Editing a minibinder against FliS

Target, the flagellar secretion chaperone FliS: MAFGYGAGAYQQVRSHGGVEQADPHGLITLLMDGALDRLLKARGYMQHGEVAAKGETITRCIDIIGALRDSLDHTVDADFSGRLDSLYEYMGRRLLHANANNDLSALDEVSKLLQPIRDSWVRIPADARQRPAAQSAAE

Starting minibinder, 91 residues: MREEFREHFEWVERSLEEQAKKRGVSEETREKYLRELRRLYERLERKLKASEDDEDAEETFALEMLKLLIAYRYFIRKAIRELEEERRRRR

The site was a mostly helical FliS surface, with hydrophobic Leu27, Ile28, Leu31 and Ile64 among charged residues such as Arg38, Arg60, Asp63 and Asp73. Every structure and outcome here came from prediction, and none from the bench. Each variant was built on the current lead, the best design so far, and compared with it. Edited residues are the binder's; their contact partners belong to FliS.

The first edit, p.Leu63Val, shortened a helix 3 side chain in the starting design, which had no reliable pose to read contacts from. The result: a worse predicted binder. It also lacked a clear pose, although valine's weaker preference for helices may have mattered.

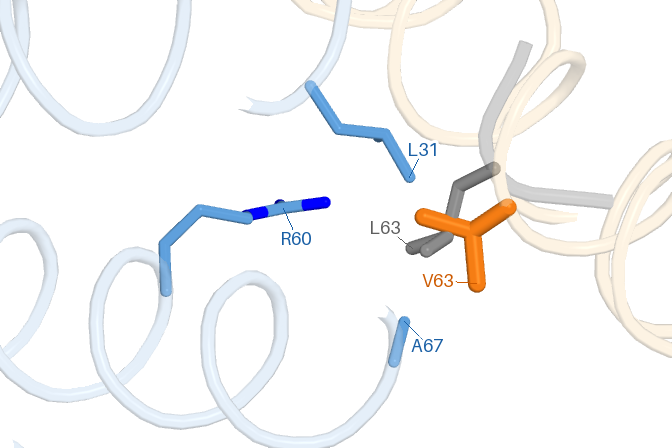
The p.Leu63Val edit near FliS Leu31, Arg60 and Ala67, with the old side chain gray, the new one orange and target residues blue. Each close-up shows one of several predicted models, with close polar atoms joined by dashes; the text follows the consensus of the predictions, so the two can differ.

Also in helix 3, p.Phe61Tyr added a hydroxyl to a ring whose contacts were unknown. Binding-wise, this variant was predicted to be greatly improved, and it became the current lead. The binder now settled against FliS, yet Tyr61 made no stable contact, so the contacts did not explain the gain.

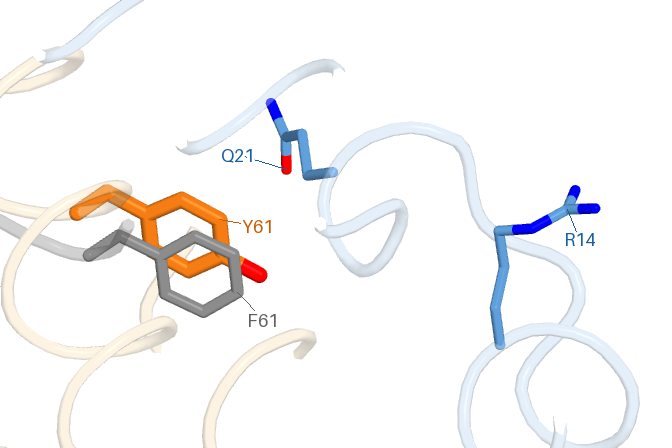
The p.Phe61Tyr edit with FliS Arg14 and Gln21.

Next came p.Leu66Arg with p.Lys67Gly. Leu66 had packed against Ile28, Leu31, Ala67 and Ser71, while Lys67 formed a salt bridge with Asp63. This variant was predicted to bind far more weakly than the current lead, and had no dependable pose. Charge in a hydrophobic patch, a lost bridge and a helix-loosening glycine could each have contributed.

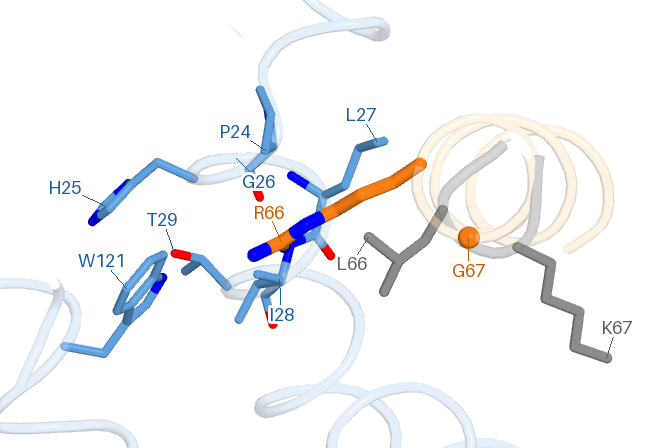
The p.Leu66Arg and p.Lys67Gly variant laid onto the earlier pose, near FliS Pro24, Leu27 and Ile28.

The pair p.Leu63Arg and p.Arg77Leu replaced a leucine resting on Leu31 and an arginine bridged to Asp73. The outcome: a much worse predicted binder, with no clear placement. Both edits plausibly mismatched their partners, putting charge beside a leucine and hydrocarbon beside an aspartate.

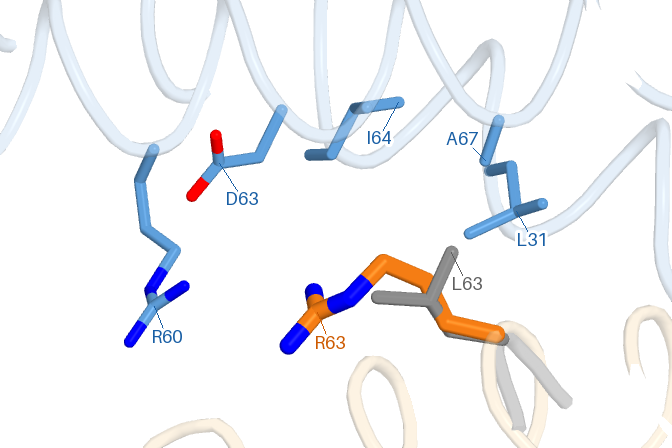
The p.Leu63Arg edit near FliS Leu31, Arg60, Asp63 and Ile64.

Another variant combined p.Glu4Ile, where helix 1 grazed Gln21, with p.Leu63Glu, at the Leu31 contact. Its predicted binding was severely impaired, and the pose became uncertain. A carboxylate near Leu31 and Asp63 seemed the likelier cause, though it was not tested alone.

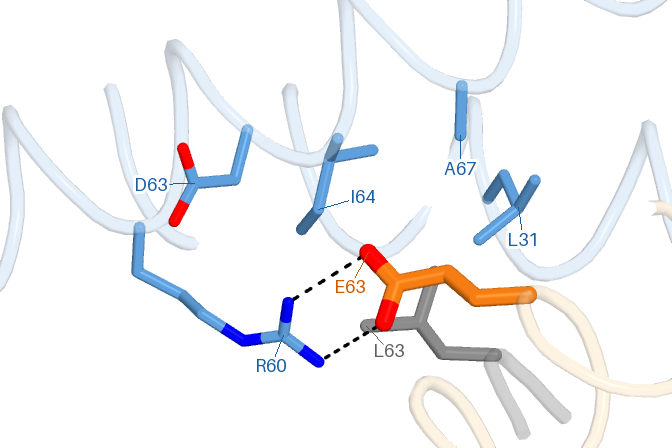
The p.Leu63Glu edit near FliS Leu31, Asp63 and Ile64.

With p.Arg73Lys, one positive helix 3 residue replaced another. Arg73 had hydrogen-bonded to Tyr10 and the backbone of Asp70, Ser71 and Leu72, and lain against Asp73. This binder was expected to bind far more weakly than the current lead. Lys73 held no lasting contact, probably because its single amine could not reproduce the spread of hydrogen bonds from arginine's guanidinium group.

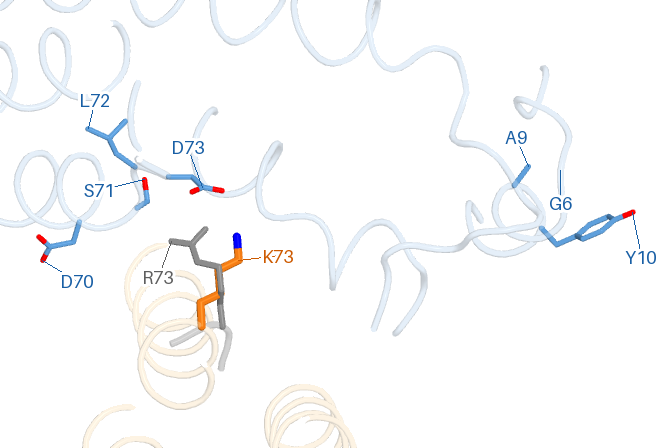
The p.Arg73Lys edit beside FliS Tyr10 and Asp70 through Asp73.

The edits p.Leu66Val and p.Leu69Tyr resized two helix 3 leucines, the first set against Ile28, Leu31, Ala67 and Ser71, the second against Tyr10 and Val13. Together: a worse predicted binder. Val66 kept only Leu31, and Tyr69 found no steady partner. The pose shifted, bringing binder Ile70 onto Ala67 but costing contacts with Ala22, Leu30 and Asp73. Valine may have been too short, tyrosine too bulky, or both.

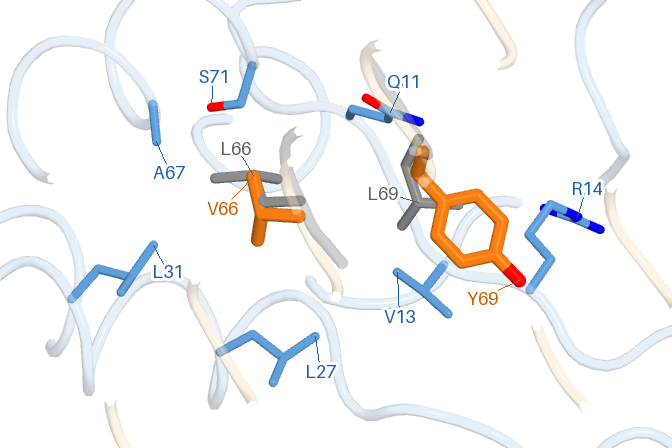
The p.Leu66Val and p.Leu69Tyr edits with FliS Val13, Leu27, Leu31 and Ala67.

In helix 1, p.Gln19Arg replaced a glutamine with no persistent target contact. Predicted binding was essentially unchanged, and the edit was not kept. Arg19 merely brushed His16, apparently too peripheral to matter.

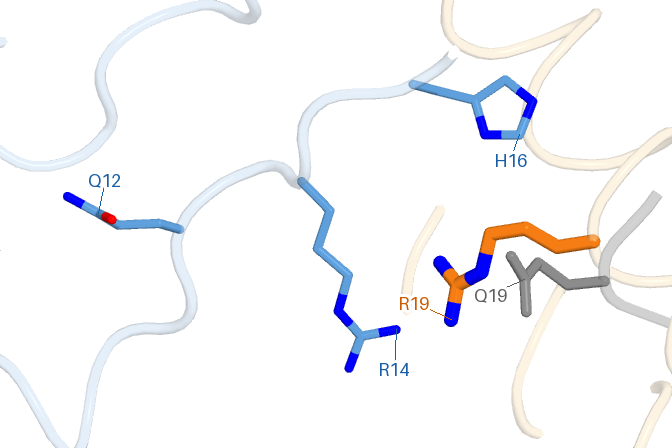
The p.Gln19Arg edit near FliS Gln12, Arg14 and His16.

A single edit, p.Leu66Lys, altered the leucine touching Ile28, Leu31, Ala67 and Ser71. The variant was computed to bind far more weakly than the current lead, and lost its defined pose. Like the earlier arginine, lysine presumably brought a charge that was costly to bury among hydrophobic side chains.

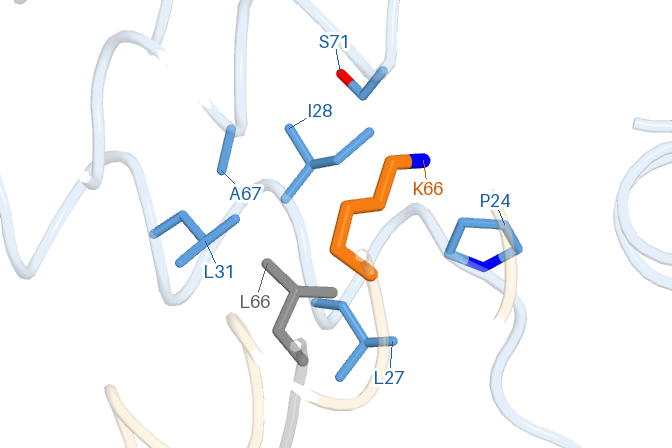
The p.Leu66Lys edit among FliS Ile28, Leu31, Ala67 and Ser71.

Two helix 1 rings were replaced by p.His8Asn and p.Trp11Glu. His8 had touched Ala22, and Trp11 had covered Gln12, Val13 and His16. The result: a better predicted binder, which became the current lead with both edits. Asn8 had no regular partner, Glu11 only skimmed Val13, and binder Asp56 lost its bridge to Arg60. The rings were evidently dispensable, but these losses did not account for the gain.

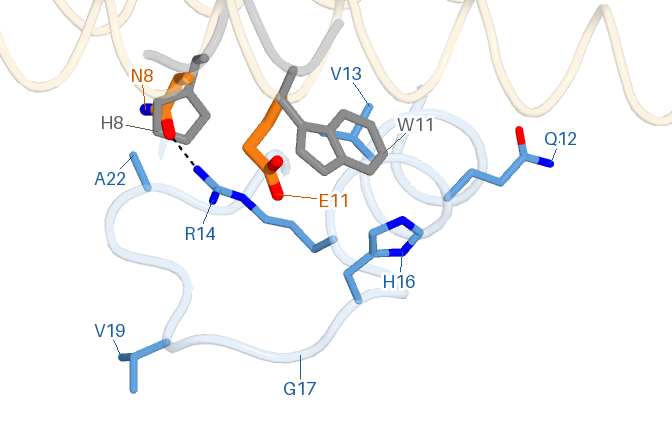
The p.His8Asn and p.Trp11Glu edits near FliS Gln12, Val13, His16 and Ala22.

Next were p.Asp56Glu and p.Glu59Met. Asp56, in a loop, had bridged to Arg38; Glu59, in helix 3, had bridged to Arg38 and Arg60 and packed against Leu30 and Ile64. Binding-wise, the variant was predicted to be heavily impaired, with no reliable pose. Methionine could not supply Glu59's charge, the likelier explanation, although the longer acid at 56 may also have fitted poorly.

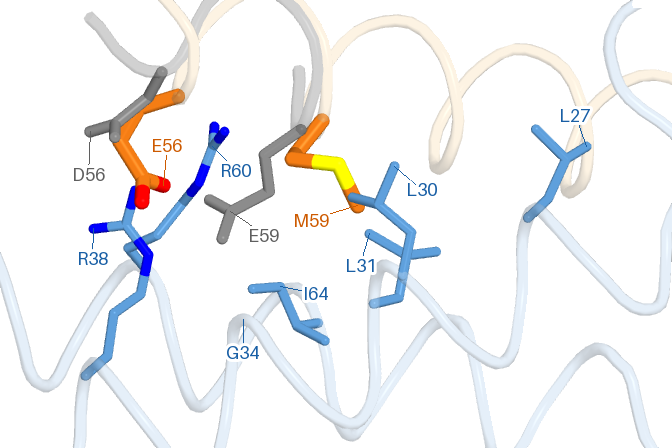
The p.Asp56Glu and p.Glu59Met variant laid onto the earlier pose, near FliS Leu30, Arg38, Arg60 and Ile64.

The edit p.Leu69Ala trimmed the leucine lying on Tyr10. This binder was expected to bind far more weakly than the current lead. Ala69 still touched Tyr10 and added Ala9, but binder Ala62, Met65 and Arg73 lost their packing on Leu30, Leu27 and Asp73, respectively. Leucine's particular shape may have helped seat the whole helix.

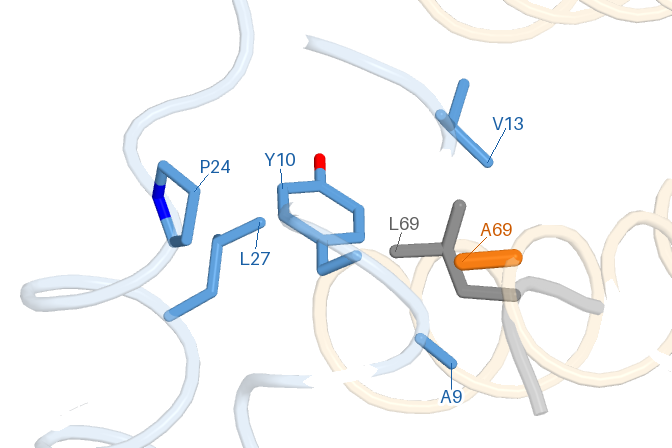
The p.Leu69Ala edit with FliS Ala9, Tyr10, Val13 and Leu27.

Further along helix 3, p.Tyr72His shrank a ring that packed on Val13. The outcome: no real change in predicted binding, so the current lead stayed. His72 made no consistent contact, and packing on Gln21 and Leu30 lapsed elsewhere, suggesting these contacts contributed little.

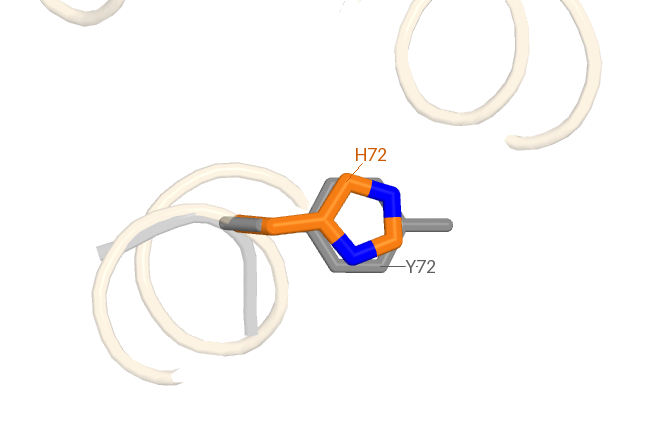
The p.Tyr72His edit, with the old binder laid onto the new pose and no FliS residue close enough to draw.

Then p.Gln19Arg returned, alongside p.Ile70Thr. Gln19 now grazed Gln12, while Ile70 in helix 3 lay against Asp70 and Ser71. Predicted binding was improved, and both edits entered the current lead. Arg19 only brushed Ala9, and Thr70 kept the isoleucine's partners. Binder Asp56 regained Arg60 and Lys67 packed on Ala67, while contacts with Gln21 and Val13 disappeared. A small polar threonine plausibly suited its polar neighbours, but p.Gln19Arg had been neutral only in an earlier background, so the credit remained uncertain.

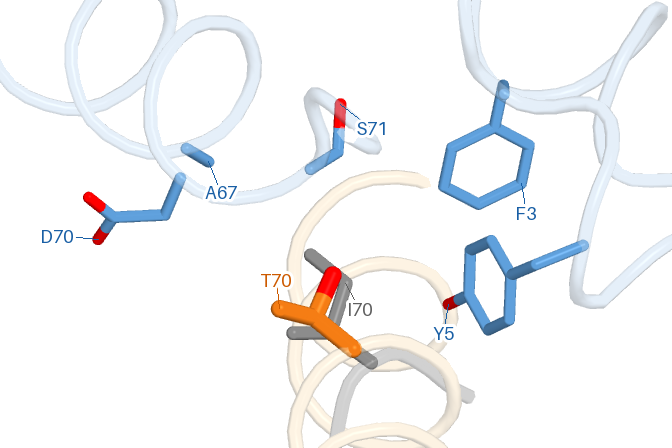
The p.Ile70Thr edit near FliS Ala67, Asp70 and Ser71.

The pair p.Lys67Gln and p.Leu69Val altered a lysine that bridged to Asp63 and touched Ala67, and the leucine on Tyr10. This variant was predicted to bind far more weakly than the current lead. The pose moved, Gln67 had just a glancing contact with Ala67, and Val69 met Gln11 and Val13 instead. Losing either the salt bridge or leucine's fit could have been responsible.

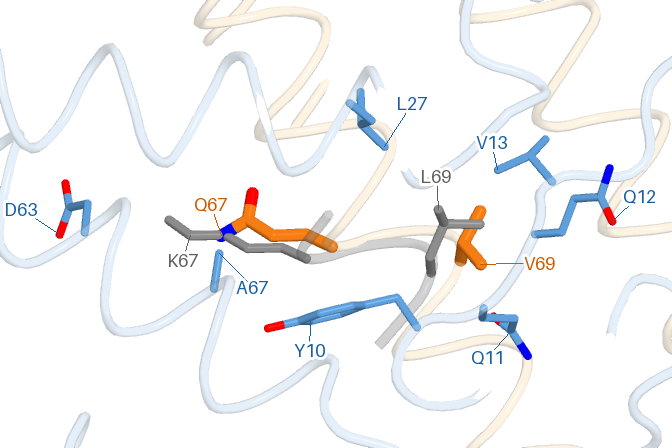
The p.Lys67Gln and p.Leu69Val edits with FliS Tyr10, Gln11, Val13, Asp63 and Ala67.

In helix 1, p.Glu4Arg reversed a charge that lightly touched Val19, Glu20 and Gln21. The result: about the same predicted binding, and the edit was dropped. Arg4 found no stable partner. In a shifted pose, binder Tyr61 reached Leu27 and Leu66 reached Leu68, while Leu69 left Tyr10, changes that may have offset one another.

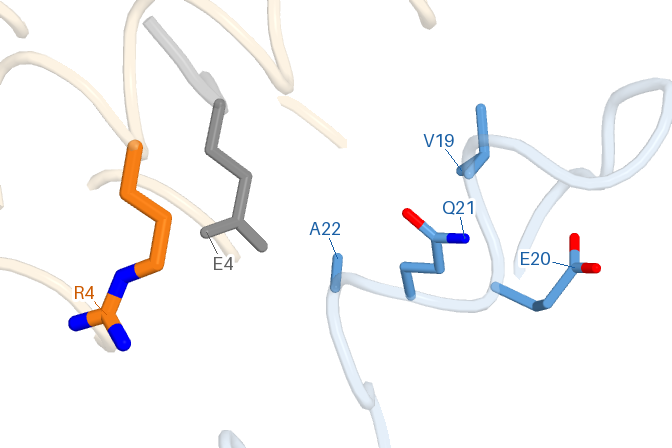
The p.Glu4Arg edit near FliS Val19, Glu20 and Gln21.

The best design carried p.His8Asn, p.Trp11Glu, p.Gln19Arg, p.Phe61Tyr and p.Ile70Thr. It had a confidently modelled interface and far better predicted binding than the start.

Final sequence: MREEFRENFEEVERSLEERAKKRGVSEETREKYLRELRRLYERLERKLKASEDDEDAEETYALEMLKLLTAYRYFIRKAIRELEEERRRRR

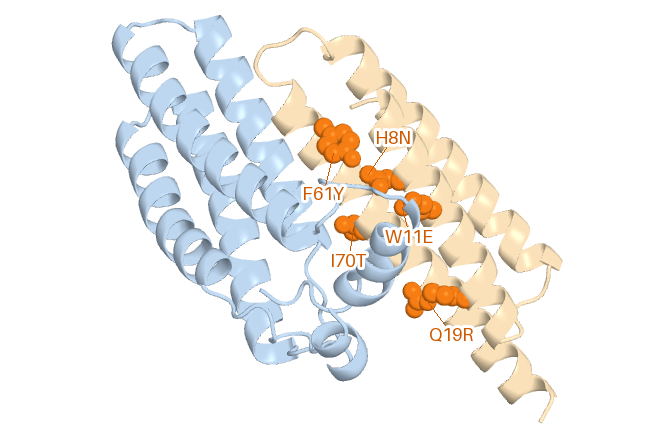
The whole final complex, with FliS pale blue, the binder pale orange and side chains that differ from the start as orange spheres.

Against FliS, the predictions favored an interface carried by helix 3, with a hydrophobic centre. Binder Ala62, Leu63, Met65, Leu66 and Leu69 covered target Tyr10, Leu27, Ile28, Leu31 and Ile64, and every variant that replaced one of those three leucines fared worse. Around that centre, they favored acids at binder positions 56 and 59 for target Arg38 and Arg60, Lys67 for Asp63, and Arg77 for Asp73, though these were edited only in pairs. Position 73 called for arginine to hydrogen-bond with the target's loop backbone. Tyrosine was preferred at 61 for reasons the contacts left open, threonine suited 70, and positions 4, 19 and 72 appeared tolerant. The changes to avoid were charge in the hydrophobic centre, resized leucines, broken salt bridges and lysine in place of Arg73.